# Designing a minibinder against dTDP-4-dehydrorhamnose 3,5-epimerase

The target is dTDP-4-dehydrorhamnose 3,5-epimerase from a Euryarchaeota archaeon, and the binder is a 64-residue minibinder.

Target sequence: MIAGTIIRPLKRLVDERGSLMEMMRLDWSDVFKSVPMSYVSMSYPGVIRAWHAHPRTKQRDSFVVPSGMIKAVVYDEATREVNEHILGEENPVLLSFDGTKWHGFKCLGTKPCLLINFPDKMYDYANPDEARRPFNDPAIPYNWDIVMK

Starting binder, the first baseline: DREYVVFTLETKKGLVVFFIDFFPGMKDRLKEYVRENYGEEDAEKAAKHFDYFFENNGFFSISS

Here is the predicted structure of the unmutated complex.
């Protein structure tokens, strides 16, 4: 597993009145030292949002997917290691990783996915720390298509 | 369709962010959980914050 990756199981508590889940606690000190902001993104089925990196600020990202399912992928270019993580309603985890590594996700299944990120850096709208490469960049040894044989 | 609430609460143990499915009785469910894990003071704060949010934002269901 790529260095700096933490997977924390989450608990969705369900009863006849509804459900609730803690997505983030600041006292999870193995994951968080600060969380200056949060954002939510919604993606339709099959949408790919990749590849991103945060080389200047060295932002750590922490993903929770409370609705829908995603395949999140982290790529370490120095080692060429690729890690895949399937998370969402049917596997509720917080995925935390070194955001200097190339990363992205694909919305799986037939319903939209909600991804909430708890980054450890404030987004600077005047000077965003967002490096980008095409999702199908041939230099990255990863294919987003699901292959079943 | 399902409705949800992303609910932020500053507790004696620090900041906590919840994802809560919006069902009848979810206020009581949240209050019970917060009382058990964070204590009565935070539970009452959560209940008051829930009432303020609900009363002032006018949630409505579009699933019917």
């Amino acid at each position: 597993m790529i260095a700096g990756t933490i997977i924390r199981p989450l608990k969705r508590l369900v009863d006849e009145r509804g459900s609730l889940m803690e997505m983030m606690r600041l006292d999870w000190s193995d994951v968080f030292k600060s969380v200056p902001m949060s954002y939510v993104s919604m993606s339709y089925p099959g949408v790919i949002r990749a590849w991103h990196a945060h080389p200047r600020t060295k932002q750590r990202d922490s993903f929770v997917v409370p609705s829908g399912m995603i395949k999140a992928v982290v790529y370490d270019e120095a080692t060429r290691e690729v890690n895949e993580h399937i998370l969402g309603e049917e596997n509720p985890v917080l995925l935390s990783f070194d955001g200097t590594k190339w990363h992205g996700f694909k919305c799986l299944g037939t319903k939209p996915c909600l991804l909430i990120n708890f980054p450890d850096k404030m987004y600077d709208y005047a000077n965003p720390d967002e490096a980008r490469r095409p999702f199908n960049d041939p230099a990255i040894p990863y294919n987003w298509d699901i292959v079943m044989k | 369709d399902r409705e949800y609430v992303v609910f932020t609460l500053e507790t004696k143990k620090g900041l906590v962010v919840f994802f809560i499915d919006f069902f009848p009785g979810m206020k009581d469910r949240l209050k019970e959980y917060v009382r058990e894990n964070y204590g009565e003071e935070d539970a009452e704060k959560a209940a008051k914050h829930f009432d303020y949010f609900f009363e002032n934002n006018g949630f409505f269901s579009i699933s019917s």

Every structure and every outcome here is computed; nobody has made these proteins or measured their binding.

## The first helix and the second strand

Q: The first mutant carries two replacements in the binder's first helix: arginine 29 to phenylalanine and tyrosine 33 to histidine. The baseline has no reliable modelled pose, so what the old residues touched is unknown. Tighter or looser binding after this pair?

A: Tighter, by prediction, and the pair becomes the new baseline. The model now places Phe29 against the target's Leu13, Asp15, Arg17, Gly18 and Ser19. His33 sits against Leu20 and Glu22 and hydrogen-bonds to Glu22. A likely reason is that the pair supplies an aromatic surface and a polar partner for Glu22, though the two effects can't be separated.

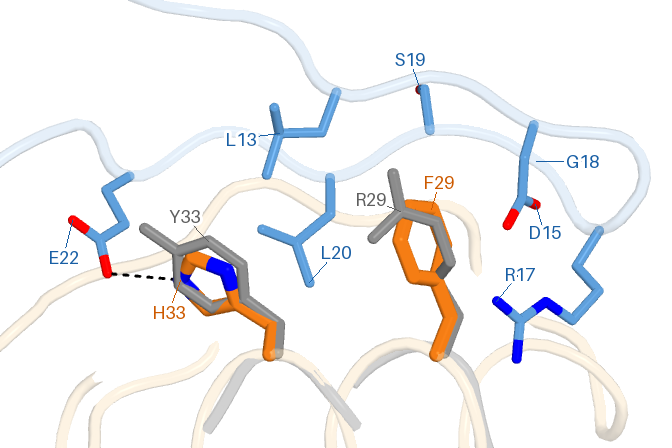
Arginine 29 to phenylalanine and tyrosine 33 to histidine, with the old side chains in gray, the new ones in orange and target residues including Arg17, Leu20 and Glu22 in blue. These views use one predicted model apiece and draw its polar contacts as dashes; the text goes by what most predictions agree on, which may be fewer bonds.

Q: Asp21, in the binder's second strand, pairs backbone to backbone with the target's Ser19, and its side chain also hydrogen-bonds to the Ser19 backbone. Sorry for my English, but I want to ask: after the aspartate 21 to glutamate mutation, is the binding to the target going down?

A: No, it is predicted to stay about level, and the baseline is kept. Glu21 retains both links and adds a hydrogen bond to the Ser19 side chain, plus some packing there. The extra contacts bring no clear predicted gain. Both residues are acidic, which probably explains why they behave so similarly.

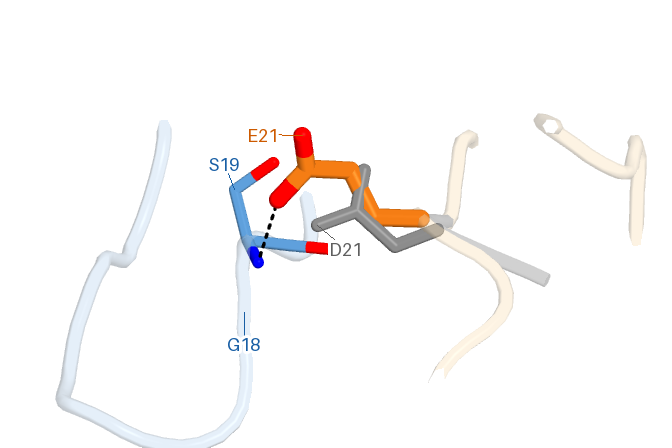
Aspartate 21 to glutamate, beside the target's Gly18 and Ser19.

Q: One position earlier in the same strand, Ile20 packs against the target's Leu20. Evaluate isoleucine 20 to asparagine: better binder, worse binder, or equivalent?

A: Worse binder, by a large predicted margin, so the baseline stands. This mutant has no reliable modelled pose, so the new contacts can't be read. Asparagine is polar where isoleucine is greasy, and it probably makes a poor partner for a leucine.

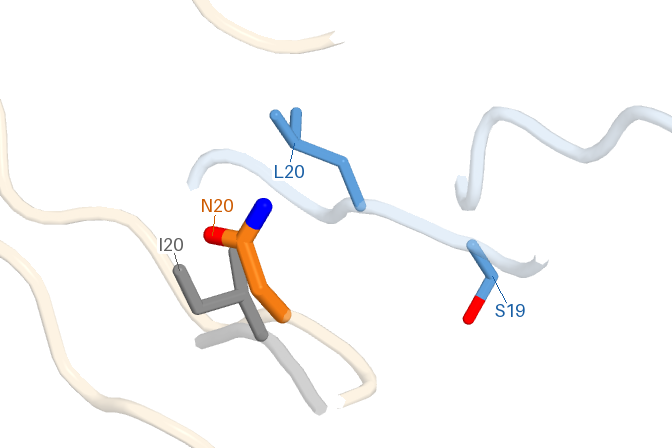
Isoleucine 20 to asparagine, near the target's Ser19 and Leu20.

Q: Tyr38, in the first helix, hydrogen-bonds to the target's Glu22 and Arg25 and lies against Arg25. Tighter or looser binding after tyrosine 38 to threonine?

A: Looser, the prediction says, and the baseline is unchanged. Thr38 has no lasting contact with the target. The binder's Lys13 also moves away from Arg25, easing a clash of like charges, but that doesn't rescue the mutant. Threonine is probably too small to replace what tyrosine does here.

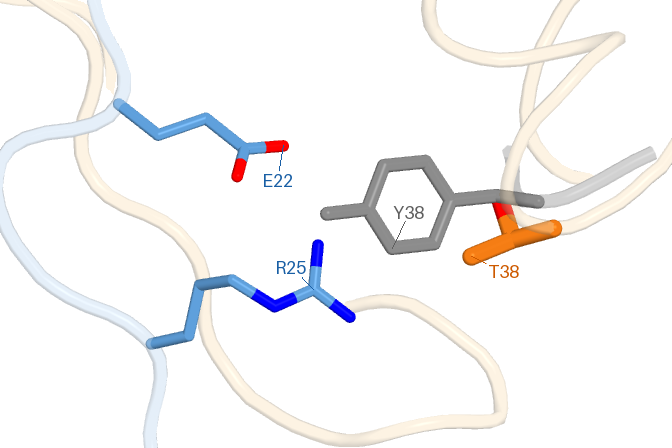
Tyrosine 38 to threonine, with the target's Glu22 and Arg25.

## The first strand, the loop and the third strand

Q: The next mutant has two replacements: threonine 8 to phenylalanine in the first strand, and phenylalanine 23 to methionine in the loop before the first helix. Thr8 has no steady contact with the target, while Phe23 packs on Arg17. Sorry for my English, but I want to ask: after this double mutation, is the binding to the target going down?

A: No, it is predicted to go up instead, and both replacements enter the baseline. The contacts don't explain why. Phe8 still has no steady target contact, Met23 only grazes Arg17, and the binder's Phe29 loses its packing on Ser19. The benefit belongs to the pair, since neither replacement is tried alone.

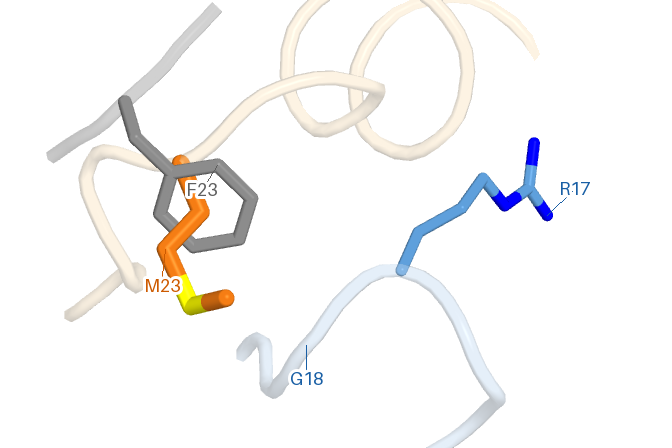
Phenylalanine 23 to methionine, near the target's Arg17 and Gly18.

Q: Phe60, in the third strand, makes no steady contact with the target in this baseline. Evaluate phenylalanine 60 to leucine: better binder, worse binder, or equivalent?

A: Equivalent, as far as the prediction can tell, so the baseline keeps its phenylalanine. Leu60 makes no steady contact either. Exchanging one hydrophobic residue for another away from the target plausibly changes little.

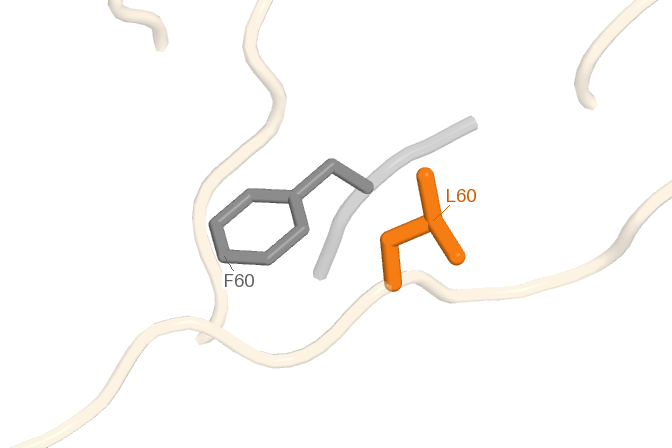
Phenylalanine 60 to leucine, with the old binder laid onto the new pose and no target residue close enough to draw.

## The second strand and its neighbors

Q: Leu15 begins the binder's contacts along the second strand. It packs on the target's Met24 and Leu26 and pairs backbone to backbone with Leu26. Tighter or looser binding after leucine 15 to valine?

A: Looser, according to the model, and the baseline stays put. Val15 keeps the backbone pairing but loses the packing on both target residues. Valine is smaller than leucine, which probably leaves these hydrophobic partners less well covered.

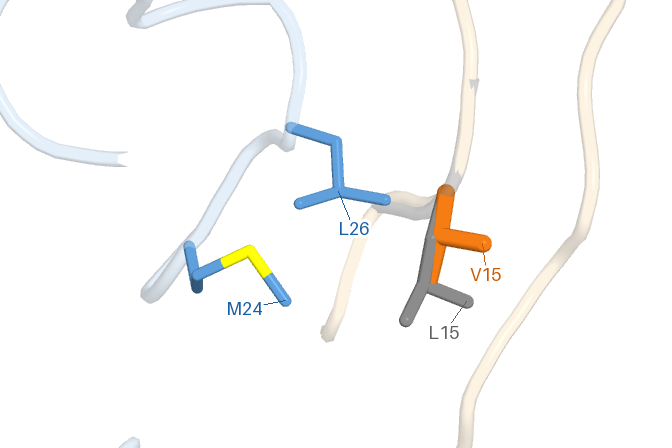
Leucine 15 to valine, with the target's Met24 and Leu26.

Q: This mutant joins isoleucine 20 to leucine with tyrosine 38 to glutamine. Ile20 packs on the target's Leu20; Tyr38 hydrogen-bonds to Glu22 and Arg25 and packs on Arg25. Sorry for my English, but I want to ask: after this double mutation, is the binding to the target going down?

A: No, it is predicted to stay roughly level, and neither replacement is kept. Leu20 of the binder still packs on Leu20 of the target. Gln38 saves only the hydrogen bond to Arg25. Elsewhere, the binder's Val6 reaches Ile116, Met23 packs on Arg17 and Phe29 on Ser19, while Lys13 is no longer crowded against Arg25. These shifts may balance the loss at position 38.

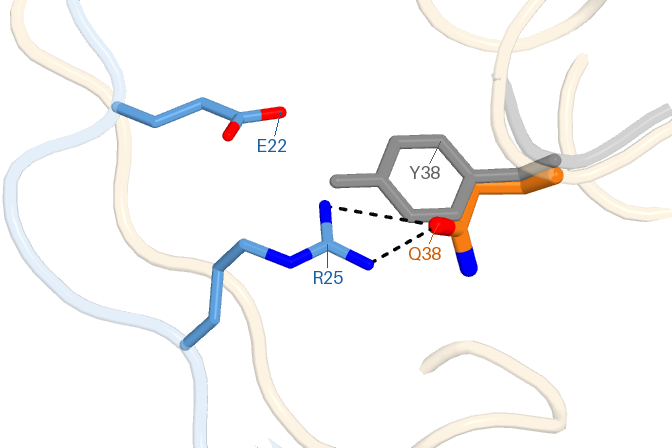
Tyrosine 38 to glutamine, with the target's Glu22 and Arg25.

Q: Val6, in the first strand, packs on the target's Met23. Evaluate valine 6 to isoleucine: better binder, worse binder, or equivalent?

A: Better binder, with a large predicted gain, and Ile6 joins the baseline. It keeps Met23 and adds packing on Ile116. Isoleucine is a little larger than valine and just as greasy, so the likely benefit is more hydrophobic contact.

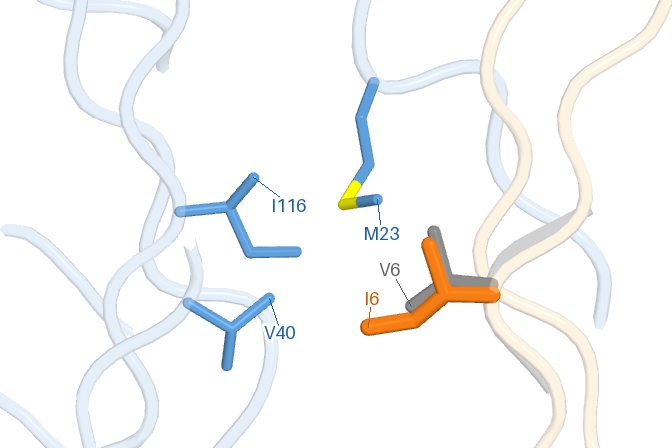
Valine 6 to isoleucine, with the target's Met23, Val40 and Ile116.

Q: Two replacements again: phenylalanine 18 to tryptophan in the second strand and tyrosine 38 to glutamine in the first helix. Phe18 packs on the target's Leu20 and Glu22, and Tyr38 has the same Glu22 and Arg25 contacts as before. Tighter or looser binding after this pair?

A: Looser, and by a wide predicted margin; the baseline is unchanged. Trp18 keeps Glu22 but trades Leu20 for Met21, and Gln38 again holds only its hydrogen bond to Arg25. Met23 and Phe29 gain some packing, but Leu15 loses Leu26, and Met26 loses Arg17 and Gly18. The bulk of tryptophan may disturb the fit, though the pair leaves this unproven.

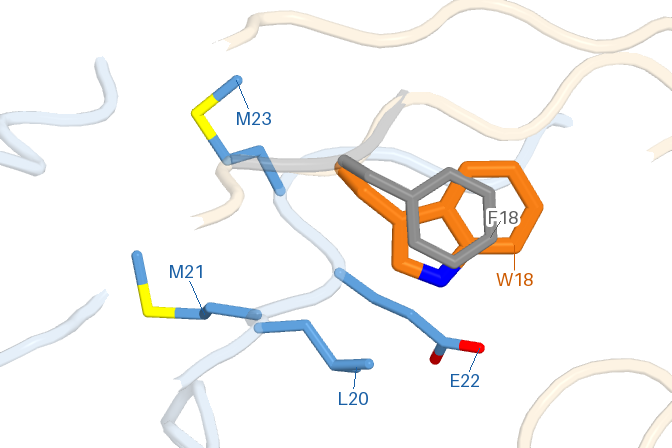
Phenylalanine 18 to tryptophan, with the target's Leu20, Met21, Glu22 and Met23.

Q: Another pair in the second strand: valine 17 to leucine and aspartate 21 to threonine. Val17 pairs through its backbone with the target's Met23 and Met24 and packs on Met24 and Phe118. Asp21 pairs with the Ser19 backbone, and its side chain now bonds to both the backbone and side chain of Ser19, with packing as well. Sorry for my English, but I want to ask: after this double mutation, is the binding to the target going down?

A: Yes, it is predicted to go down, and by a lot, so the baseline holds. Leu17 keeps every contact and adds Met23. Thr21 loses the packing and the bond to the Ser19 side chain. Farther off, Phe8 gains Met24, but Ile6 lets go of Ile116 and Phe60 of Leu114. Losing aspartate's negative charge may contribute, but the two replacements can't be told apart.

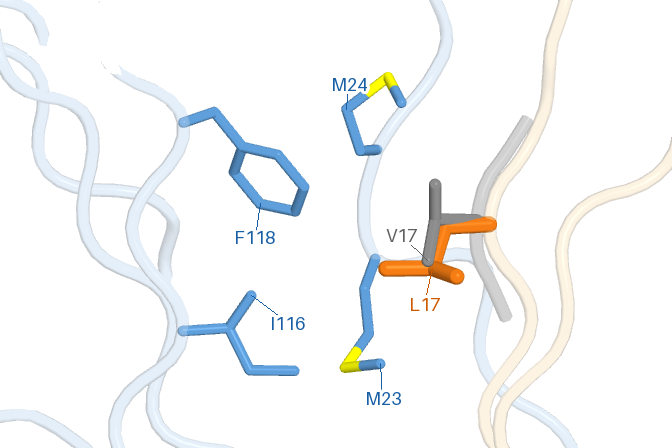
Valine 17 to leucine, with the target's Met23, Met24, Ile116 and Phe118.

## The first strand and the first helix

Q: Phe7, in the first strand, has no steady contact with the target. Evaluate phenylalanine 7 to leucine: better binder, worse binder, or equivalent?

A: Better binder, the prediction says, and Leu7 joins the baseline. It touches the target no more than Phe7 did. Other binder residues shift: Ile20 packs on Leu20, Met26 on Ser19 and Phe29 on Val14, while Leu30 loses Leu20. Any benefit is presumably indirect, and the contacts don't show how it arises.

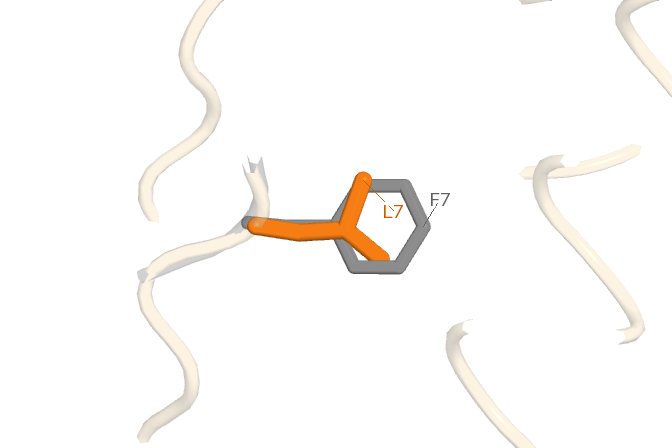
Phenylalanine 7 to leucine, with no target residue close enough to draw.

Q: Met26, in the first helix, packs on the target's Arg17, Gly18 and Ser19. Tighter or looser binding after methionine 26 to alanine?

A: Looser, by prediction, and methionine remains in the baseline. Ala26 has only a trace of contact with Arg17. Met23 picks up Arg17 and Gly18, and Phe29 gains Gly18, but Phe29 loses Val14, His33 loses Leu13 and Phe60 loses Leu114. Alanine is probably just too small to fill methionine's place.

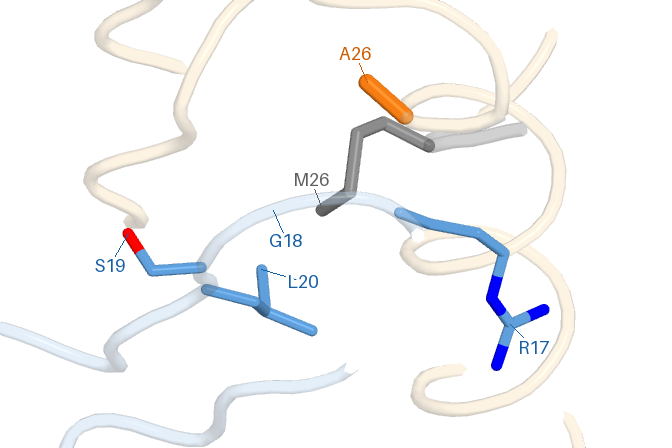
Methionine 26 to alanine, with the target's Arg17, Gly18, Ser19 and Leu20.

## The tail, the second helix and the second strand

Q: Ser63, next to the binder's last residue, has only a marginal contact with the target's Pro112. Sorry for my English, but I want to ask: after the serine 63 to glutamate mutation, is the binding to the target going down?

A: Yes, it is predicted to go down, and the baseline keeps its serine. Glu63 has no steady target contact, and Phe60 loses its packing on Leu114. A charged side chain may suit the surroundings of a proline less well than a small neutral one.

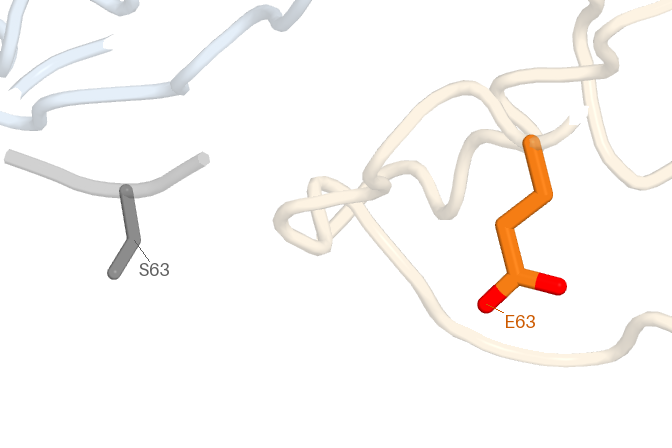
Serine 63 to glutamate, with the old binder laid onto the new pose and no target residue close enough to draw.

Q: Glu55, in the second helix, doesn't steadily touch the target. Evaluate glutamate 55 to lysine: better binder, worse binder, or equivalent?

A: Worse binder, in the model's estimate, so the baseline stands. Lys55 doesn't touch the target either. Phe8 gains packing on Ser38, while Phe60 loses Leu114. The replacement reverses a charge, but the contacts don't explain how that would weaken binding.

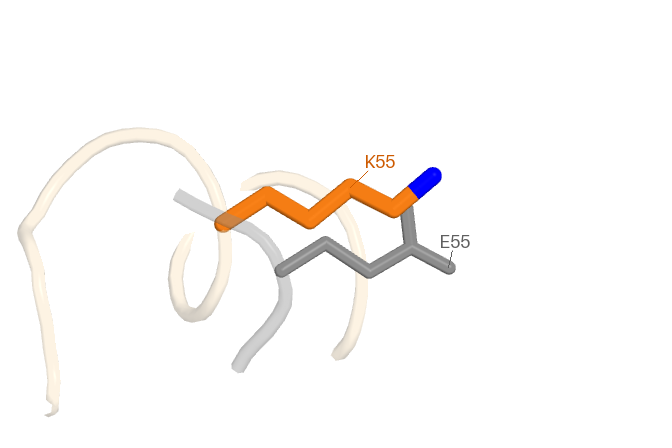
Glutamate 55 to lysine, with no target residue close enough to draw.

Q: This mutant pairs leucine 15 to tyrosine with aspartate 21 to tryptophan, both in the second strand. Leu15 packs on the target's Met24 and Leu26 and pairs with the Leu26 backbone. Asp21 packs on Gly18 and Ser19 and holds Ser19 through backbone pairing and side-chain hydrogen bonds. Tighter or looser binding after this pair?

A: Looser, with a large predicted loss, and the baseline survives. Tyr15 retains all of leucine's contacts. Trp21 keeps only the backbone pairing with Ser19 and packs on Ser67 instead. Tyr4 gains Leu114, Phe60 loses it, and Lys13 moves away from Arg25. Replacing a small acid with a large aromatic probably suits Ser19 poorly, but the pair hides each share.

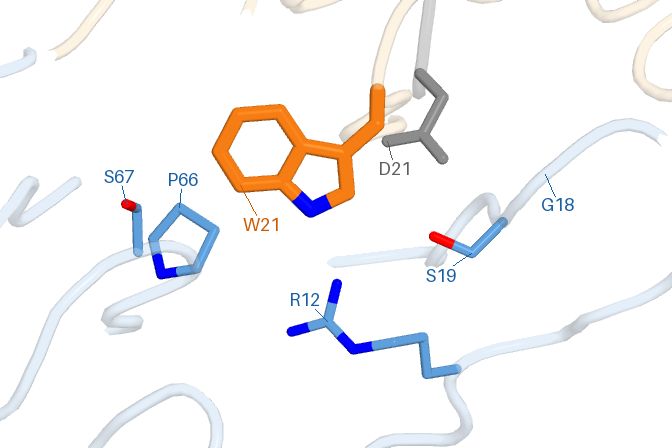
Aspartate 21 to tryptophan, with the target's Arg12, Gly18, Ser19, Pro66 and Ser67.

## What this target wants from a binder

The best design is the baseline that gained phenylalanine 7 to leucine. It is predicted to bind far better than the start, with a confident modelled interface.

Final binder: DREYVILFLETKKGLVVFFIDFMPGMKDFLKEHVRENYGEEDAEKAAKHFDYFFENNGFFSISS

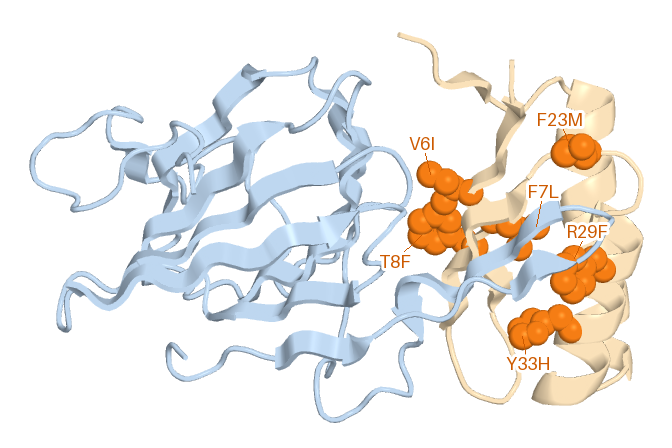
The whole final complex, with the target in pale blue, the binder in pale orange and the side chains that differ from the start as orange spheres.

The predictions favor a binder whose second strand pairs with the target's strand around Ser19 to Leu26 and presents hydrophobic side chains. Leucine suits position 15 better than valine. Position 20 wants a greasy residue: asparagine does badly, while leucine is tolerated alongside another replacement. Position 21 favors a short acid facing Ser19; glutamate is equivalent, while threonine and tryptophan appear only in poor pairs.

The first helix needs methionine 26 over Arg17 to Ser19, where alanine falls short. Phenylalanine 29 and histidine 33 do well together. At position 38, tyrosine reaches Glu22 and Arg25; threonine is worse, and glutamine remains unresolved. In the first strand, isoleucine 6 covers Met23 and Ile116 better than valine.

It seems wise to avoid polar residues facing Leu20, side chains too small to reach their partners, and tryptophan at positions 18 or 21, though that last caution rests on pairs. Positions away from the target deserve care too: leucine 7 helps and lysine 55 hurts in the predictions, without a contact that says why.